The target is a DUF4178 domain-containing protein from Eubacteriales.

Target sequence: MLLDITAPIIPFEGFGEIKLYSTRDELKDLLEMEGVTSKIIFDDWIQYDIQNNIELLFHLKNNKLFRITTLDNYKGKLFEKIGVGTTAEDMLKFEPSFIYDDFEEVWESDKGVFIEMDAETNKVRWISVYIPELDLENFEDCKW

Starting minibinder: MSAERVLRKILALKPKLSEEEFSSLLSKFEKNPDSMRFRVSPKGIRYFLVNGELVFRYREPRK

This is the structural model for those sequences.
């Protein structure tokens, strides 16, 4: 199996061996596993749900992975401390740079990661790493 | 980003929006076709600016 659900969450790099900027062809074995679903978003992106472990977002223009997000079954940690189920209090204790962004509706840090909380429990649920080009006006040109 | 490309992004949102939301966004584009910008935030928020000012945002719902 290509997916290690305990692998570390590494900003700007990926989840363990699953690397940002990888193509769909490079990750084909992972994407074709049983229990993988996908959907096209706004004609531009394809989102894969890998067995409720991770979510992968590729741009269809260049087929490259630009965002990786934890789903409910993921066990790996960000900064060795923050994972799915971490309390908001502990998250902020471990990484005080997280600031809530009302527009994005996420907790952002200057370290290339954002976090969404479970609305009912207020615990960490979705931890996302992404390519820095996502912040650029020309991201959609796919020159990355 | 050209006005044509911005319009294509607006049209891609049509099945995701109510008629009122879509008509409002399209109207803002029609009034400002050369000054409207489309951007995608790190979280995946799709949003439109006119002269630097936010006029519309869309967040794909979580499951």
């Amino acid at each position: 199996m290509l997916l290690d659900i305990t692998a570390p969450i590494i900003p700007f790099e990926g989840f363990g061996e699953i690397k940002l900027y990888s193509t769909r062809d490079e990750l084909k074995d992972l994407l074709e596993m049983e229990g993988v679903t996908s959907k096209i978003i706004f004609d531009d992106w394809i989102q894969y749900d890998i067995q409720n472990n991770i979510e992968l977002l590729f741009h269809l223009k260049n087929n490259k992975l630009f965002r990786i997000t934890t789903l409910d079954n993921y066990k790996g940690k960000l900064f060795e401390k923050i994972g799915v189920g971490t309390t908001a209090e502990d998250m902020l204790k471990f990484e005080p740079s997280f600031i809530y962004d009302d527009f994005e509706e996420v907790w952002e840090s200057d370290k290339g990661v954002f976090i969404e909380m479970d609305a009912e429990t207020n615990k960490v649920r979705w931890i996302s790493v992404y390519i820095p080009e996502l912040d650029l006006e020309n991201f959609e040109d796919c020159k990355w | 980003m050209s006005a044509e490309r911005v319009l294509r992004k607006i049209l891609a949102l049509k099945p995701k929006l109510s008629e009122e939301e879509f008509s409002s966004l399209l109207s803002k584009f029609e009034k400002n076709p050369d000054s409207m910008r489309f951007r995608v935030s790190p979280k995946g928020i799709r949003y439109f600016l006119v002269n630097g000012e936010l006029v519309f945002r869309y967040r794909e719902p979580r499951k």

All structures and shifts in binding described here are computed, not measured.

## Step 1: position 42

The binder change p.Pro42Asp is predicted to disfavor binding relative to the starting design, which remains the reference. Neither version docks reliably, so this loop position has no assignable contacts. An added carboxylate may be unwelcome on such an acid-rich target.

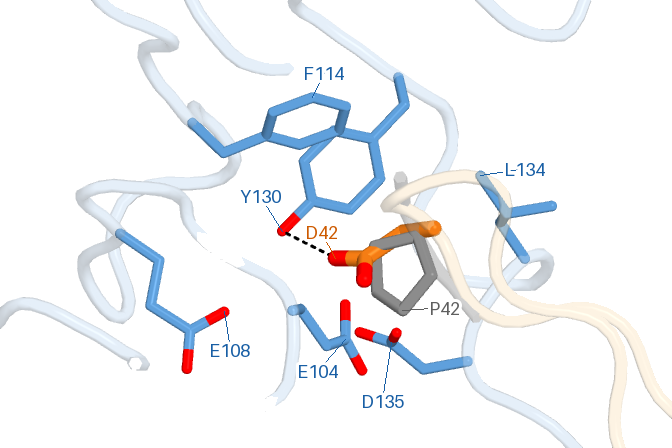
p.Pro42Asp near target Glu108, Phe114 and Asp135, with the old side chain gray, the new one orange and target residues blue. Throughout, dashed lines are the polar contacts of just the one model drawn; some don't hold up in repeat predictions, and the text doesn't count them.

## Step 2: position 41

The p.Ser41Ala variant is expected to associate less readily than the reference and is dropped. It removes a hydroxyl from the binder's first strand, possibly costing a hydrogen bond, but both poses are too uncertain to tell.

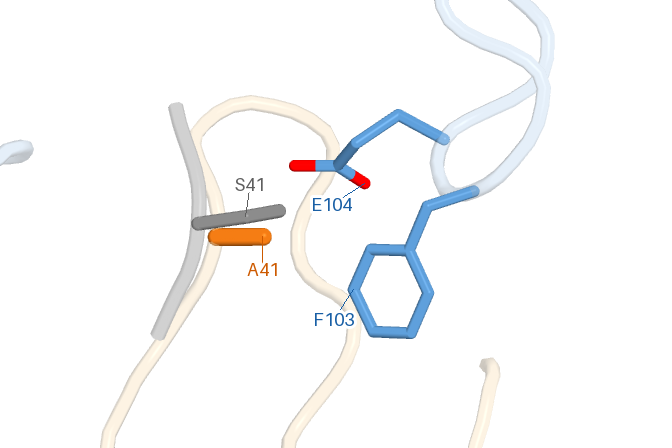
p.Ser41Ala beside target Phe103 and Glu104.

## Step 3: position 46

Following p.Arg46Lys, the binder is predicted to bind about as strongly as before. This second-strand change preserves the positive charge, and the binding mode remains unresolved. The reference keeps arginine.

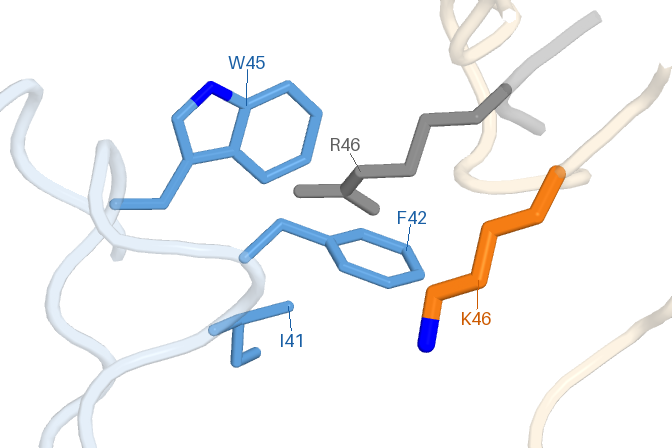
p.Arg46Lys near target Ile41, Phe42 and Trp45.

## Step 4: position 57

Grafting p.Arg57Tyr onto the reference greatly improves its modelled grip. The binder now adopts a well-defined pose, with Tyr57 on its third strand resting against target Phe103. An aromatic ring probably suits that nonpolar neighbor better than charged arginine does. This variant becomes the reference.

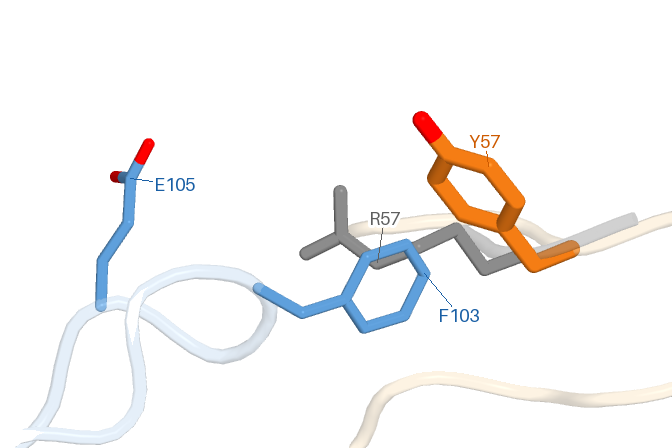
p.Arg57Tyr beside target Phe103 and Glu105.

## Step 5: positions 9, 38 and 45

Together, p.Lys9Leu, p.Phe38Arg and p.Ile45Lys sharply lower predicted affinity and are discarded. In the reference, the binder's helical Lys9 forms salt bridges with target Asp44 and Glu140, while its strand residues Phe38 and Ile45 lie against target Glu140 and Glu104, respectively. The variant has no dependable pose, and the effects on charge pairing and packing cannot be separated.

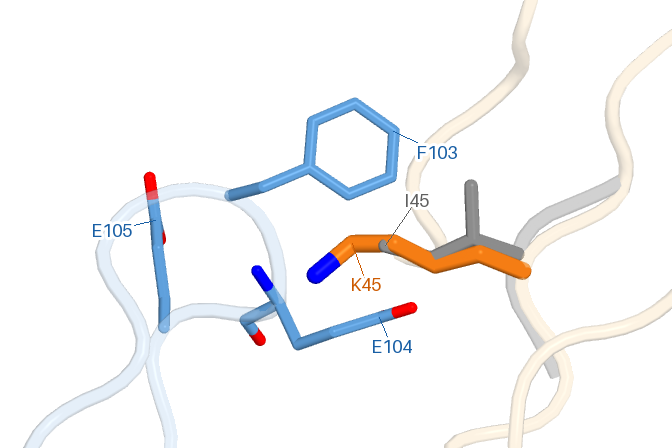
p.Ile45Lys near target Phe103, Glu104 and Glu105.

## Step 6: positions 41 and 43

Within the binding region, p.Ser41Tyr and p.Lys43Asn strongly disfavor predicted binding, and neither is kept. Binder Ser41 normally hydrogen-bonds to target Glu104. The binder's loop residue Lys43 reaches across target Val106 and Phe114 to pair with Glu116, also hydrogen-bonding with Arg67 and Glu104. The variant loses its defined pose, perhaps through crowding at 41, lost packing at 43, or both.

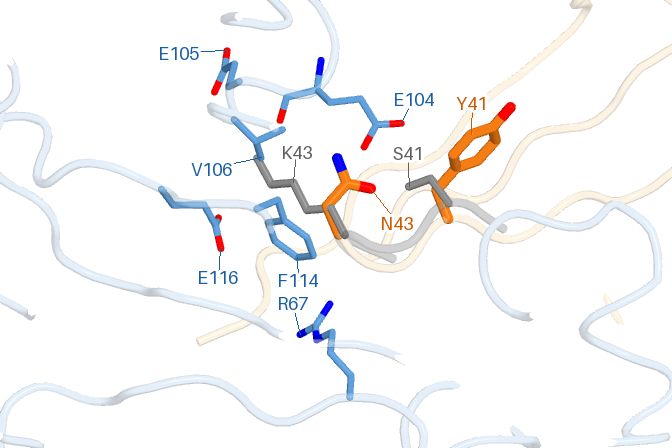
p.Ser41Tyr and p.Lys43Asn overlaid on the reference pose, near target Glu104, Phe114 and Glu116.

## Step 7: positions 17 and 38

The variant carrying p.Leu17Ile and p.Phe38Tyr is predicted to associate far less readily, so the reference stands. Binder Leu17 sits in a loop without lasting target contact, and binder Phe38 lies against target Glu140. These contacts do not explain why two conservative changes leave no reliable pose.

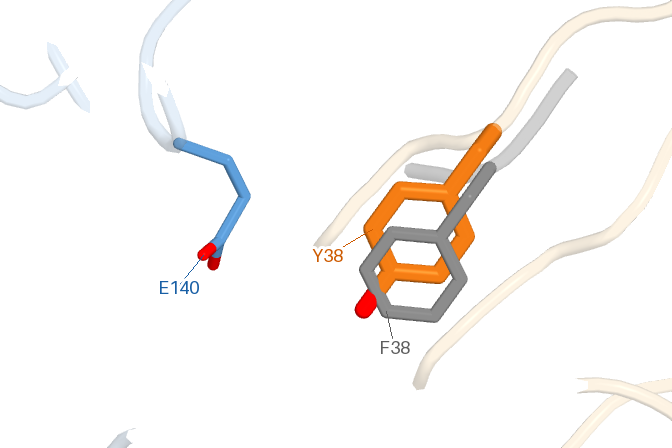
p.Phe38Tyr beside target Glu140.

## Step 8: position 12

Following p.Ala12Tyr, modelled binding is much weaker. Ala12, on the binder's first helix, fits against target Phe42, whereas the tyrosine variant cannot be placed with confidence. A large ring probably overfills the space that a methyl group occupies. Alanine stays.

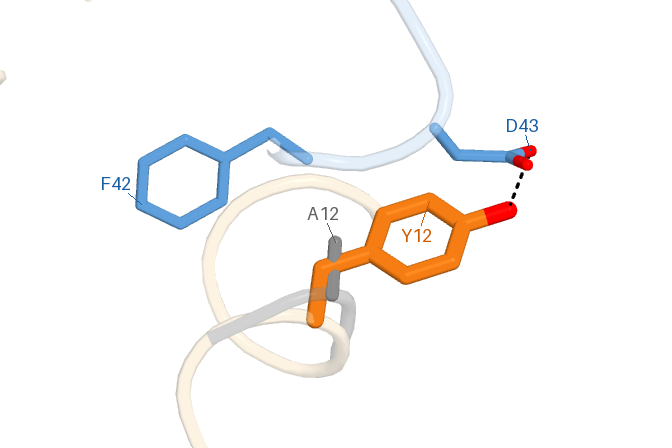
p.Ala12Tyr beside target Phe42 and Asp43.

## Step 9: positions 2, 42 and 46

Grafting p.Ser2Thr, p.Pro42Lys and p.Arg46Gln onto the reference loosens its predicted grip, and the set is dropped. Binder position 2 has no stable partner either way. Binder Lys42 retains proline's backbone hydrogen bond to target Arg67 and its packing against Phe114, Tyr130 and Leu134, adding salt bridges to Glu108 and Asp135.

However, binder Gln46 keeps target Phe42 but loses Trp45, and binder Val40 trades target Phe139 for Phe42. The new charge pairs may not repay the lost packing or proline's rigidity.

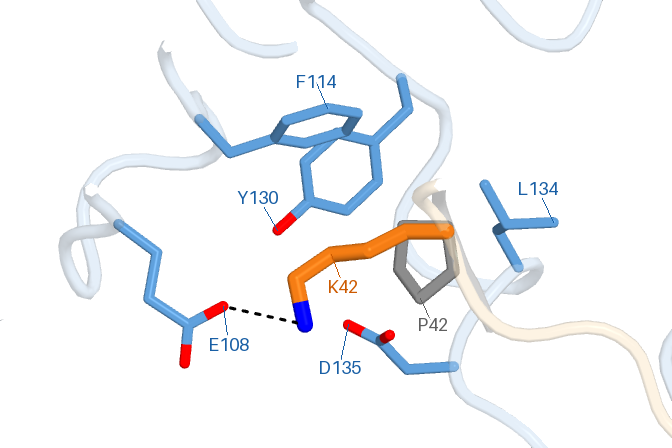
p.Pro42Lys among target Glu108, Phe114, Tyr130, Leu134 and Asp135.

## Step 10: position 38

Here is what p.Phe38Leu does: it lowers predicted affinity. Binder Phe38 rests on target Glu140, but leucine only grazes target Glu137, and nearby binder Val40 loses target Phe139. A broad ring seems to seat this strand better, and the reference is unchanged.

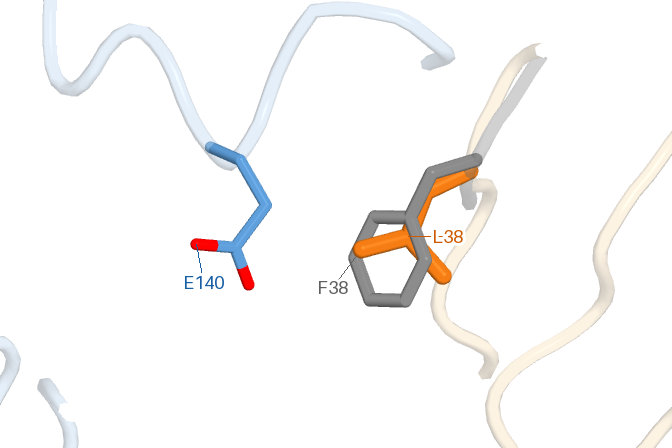
p.Phe38Leu near target Glu140.

## Step 11: positions 46 and 60

The pair p.Arg46His and p.Glu60Ser heavily disfavors computed binding and is set aside. In the reference, binder Arg46 lies along target Phe42 and Trp45, while the binder's loop residue Glu60 just brushes that phenylalanine. No trustworthy pose remains. Histidine may fit the aromatic patch poorly, though its effect is not isolated.

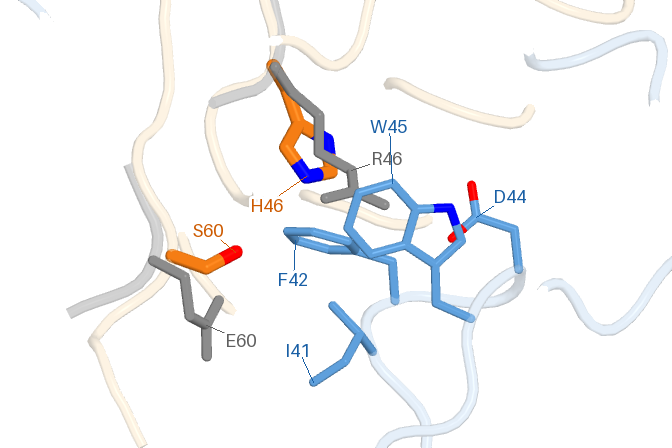
p.Arg46His and p.Glu60Ser overlaid on the reference pose, near target Phe42, Asp44 and Trp45.

## Step 12: position 43

The p.Lys43His variant is expected to associate far less readily, and the reference holds. Lysine's packing against target Val106 and Phe114 and its salt bridge to Glu116 give way to an uncertain pose. A rigid ring may not fit where a slender chain does.

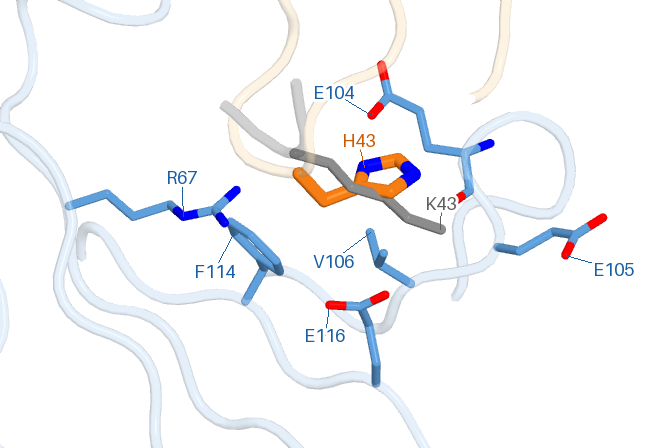
p.Lys43His near target Val106, Phe114 and Glu116.

## Step 13: position 43

Following p.Lys43Tyr, the binder is predicted to bind much more weakly, and the change is rejected. The pose supporting those same lysine contacts is again lost. Tyrosine offers more nonpolar surface than histidine, so their shared result suggests a problem of shape.

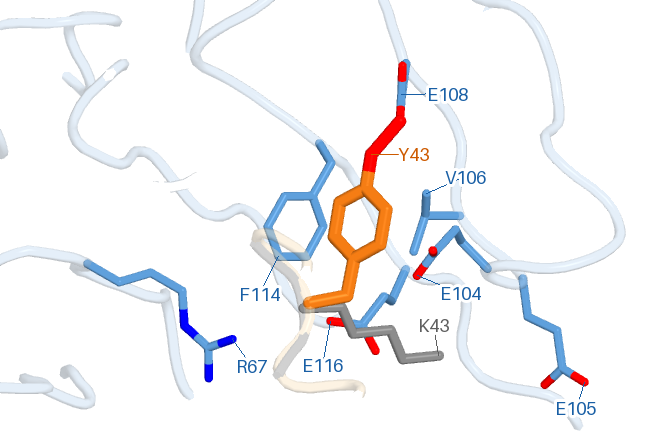
p.Lys43Tyr near target Glu104, Val106, Phe114 and Glu116.

## Step 14: positions 38, 42 and 46

Adding p.Phe38Tyr, p.Pro42Lys and p.Arg46Glu to the reference loosens its modelled grip, so the set is not kept. Binder Tyr38 preserves contact with target Glu140, and binder Lys42 again pairs with target Glu108 and Asp135. As in step 9, binder positions 46 and 40 lose target Trp45 and Phe139, respectively. Extra salt bridges again appear insufficient, although no single change can be blamed.

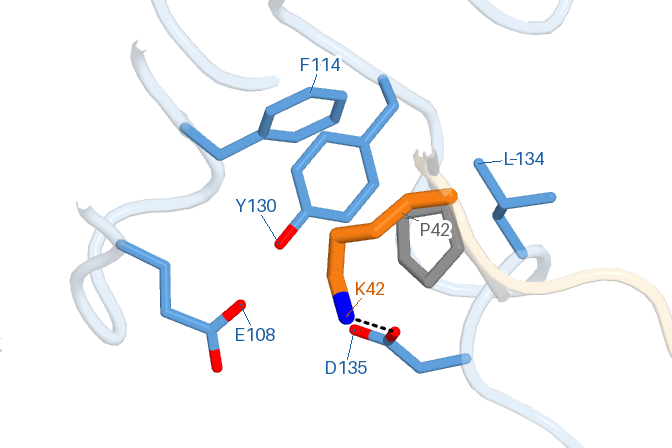
p.Pro42Lys near target Glu108, Tyr130 and Asp135.

## Step 15: positions 5 and 38

Together, p.Arg5Glu and p.Phe38Tyr raise predicted affinity, and both enter the reference. Arg5, on the binder's first helix, pairs with target Asp141 but sits near the like-charged target Lys61. Its replacement makes no persistent contact. Binder Tyr38 still rests on target Glu140, and binder Lys9 gains a salt bridge to target Asp43.

Relief of repulsion is a plausible cause, though neither change is tested alone. Tyrosine's acceptance here casts suspicion on p.Leu17Ile in step 7.

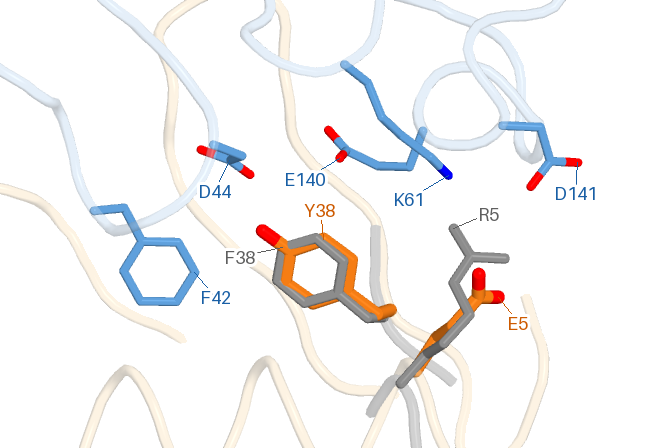
p.Arg5Glu and p.Phe38Tyr with target Lys61, Glu140 and Asp141.

## Step 16: positions 43, 46 and 61

The combination of p.Lys43Thr, p.Arg46Gln and p.Pro61Lys favors predicted binding and becomes the reference. Binder Thr43 gives up the salt bridge to target Glu116 but still touches Val106 and Phe114 and hydrogen-bonds to Glu104, so a positive charge is not essential here. Binder Gln46 keeps target Phe42 while losing Trp45 and Asp44.

The binder's new loop residue Lys61 pairs with target Glu105, where proline has no stable contact. Separately, binder Glu5 now pairs with the target's own Lys61. These gains may outweigh the losses, but credit belongs to the whole set.

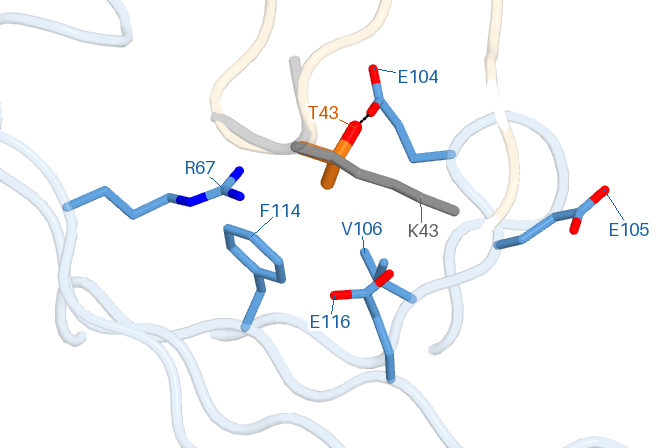
p.Lys43Thr among target Glu104, Val106, Phe114 and Glu116.

## Step 17: position 37

The p.Arg37Val variant is predicted to associate far less readily and is dropped. Neither residue at this first-strand position steadily touches the target. Yet binder Arg8 and Ala12 lose their packing against target Asp43, and binder Lys9 loses its salt bridge to target Glu140, suggesting an indirect effect on how the helix sits.

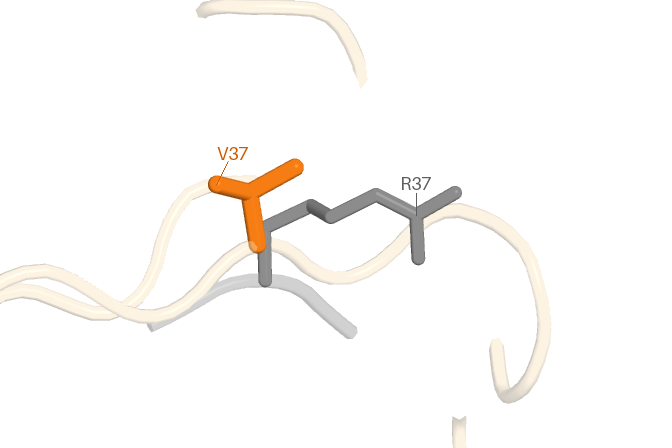
p.Arg37Val, with no target residue close enough to draw.

## Step 18: position 1

Following p.Met1Asn, computed binding is much weaker, so methionine stays. Binder Met1 lies against target Glu140 and makes a backbone hydrogen bond to Asp141, whereas asparagine scarcely reaches Glu140. Packing against target Asp43 and Glu137 is also lost. The longer, nonpolar side chain may anchor this end of the binder.

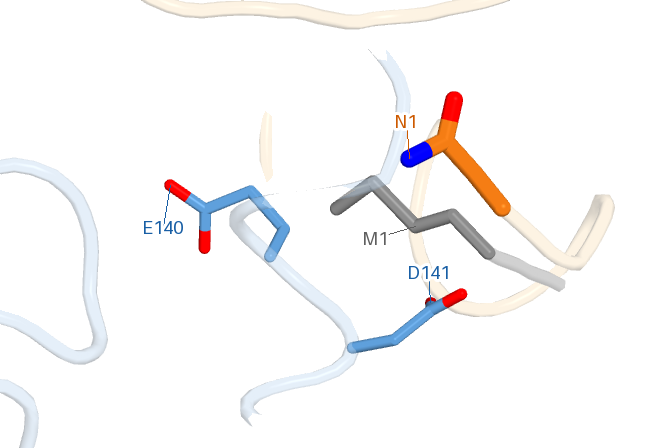
p.Met1Asn beside target Glu140 and Asp141.

## What the predictions favor

The best design is the step 16 variant, carrying p.Arg5Glu, p.Phe38Tyr, p.Lys43Thr, p.Arg46Gln, p.Arg57Tyr and p.Pro61Lys. Its predicted binding is far better than that of the start, and its interface is confidently modelled.

Final sequence: MSAEEVLRKILALKPKLSEEEFSSLLSKFEKNPDSMRYRVSPTGIQYFLVNGELVFYYREKRK

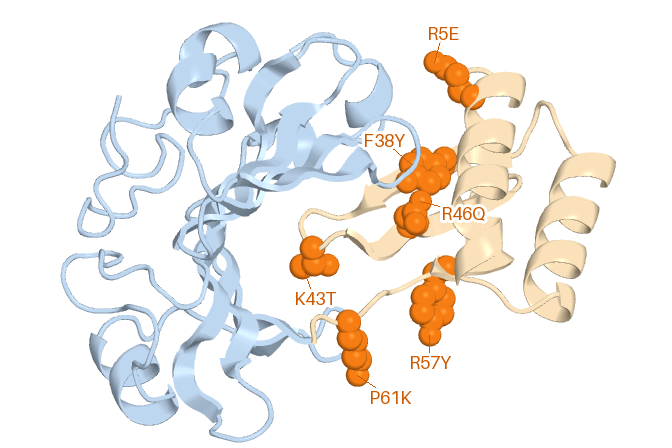
The final complex, with the target pale blue, the binder pale orange and side chains that differ from the start as orange spheres.

The predictions favor a binder that covers this target's aromatic residues. The clearest case is binder Tyr57, which joins Ile45 and Tyr47 against target Phe103. Binder Val40 and Gln46 cover target Phe42, while binder Pro42 and a compact Thr43 meet target Phe114. Against target Glu140, the models prefer methionine at binder position 1 and an aromatic ring at 38.

Polar partners surround this packing. Binder Ser41 offers a hydroxyl to target Glu104, and binder Arg8, Lys9, Arg39, Lys61 and Arg62 pair with target acids. Charge is best matched locally, as with binder Glu5 facing a target lysine. Several of these roles rest on modelled contacts or grouped changes alone.

In the binder, the predictions argue against rings at 12 and 43, aspartate at 42, alanine at 41, leucine at 38 and asparagine at 1. They also favor keeping Arg37 despite its lack of direct contact, and caution against assuming that extra salt bridges will make up for lost packing.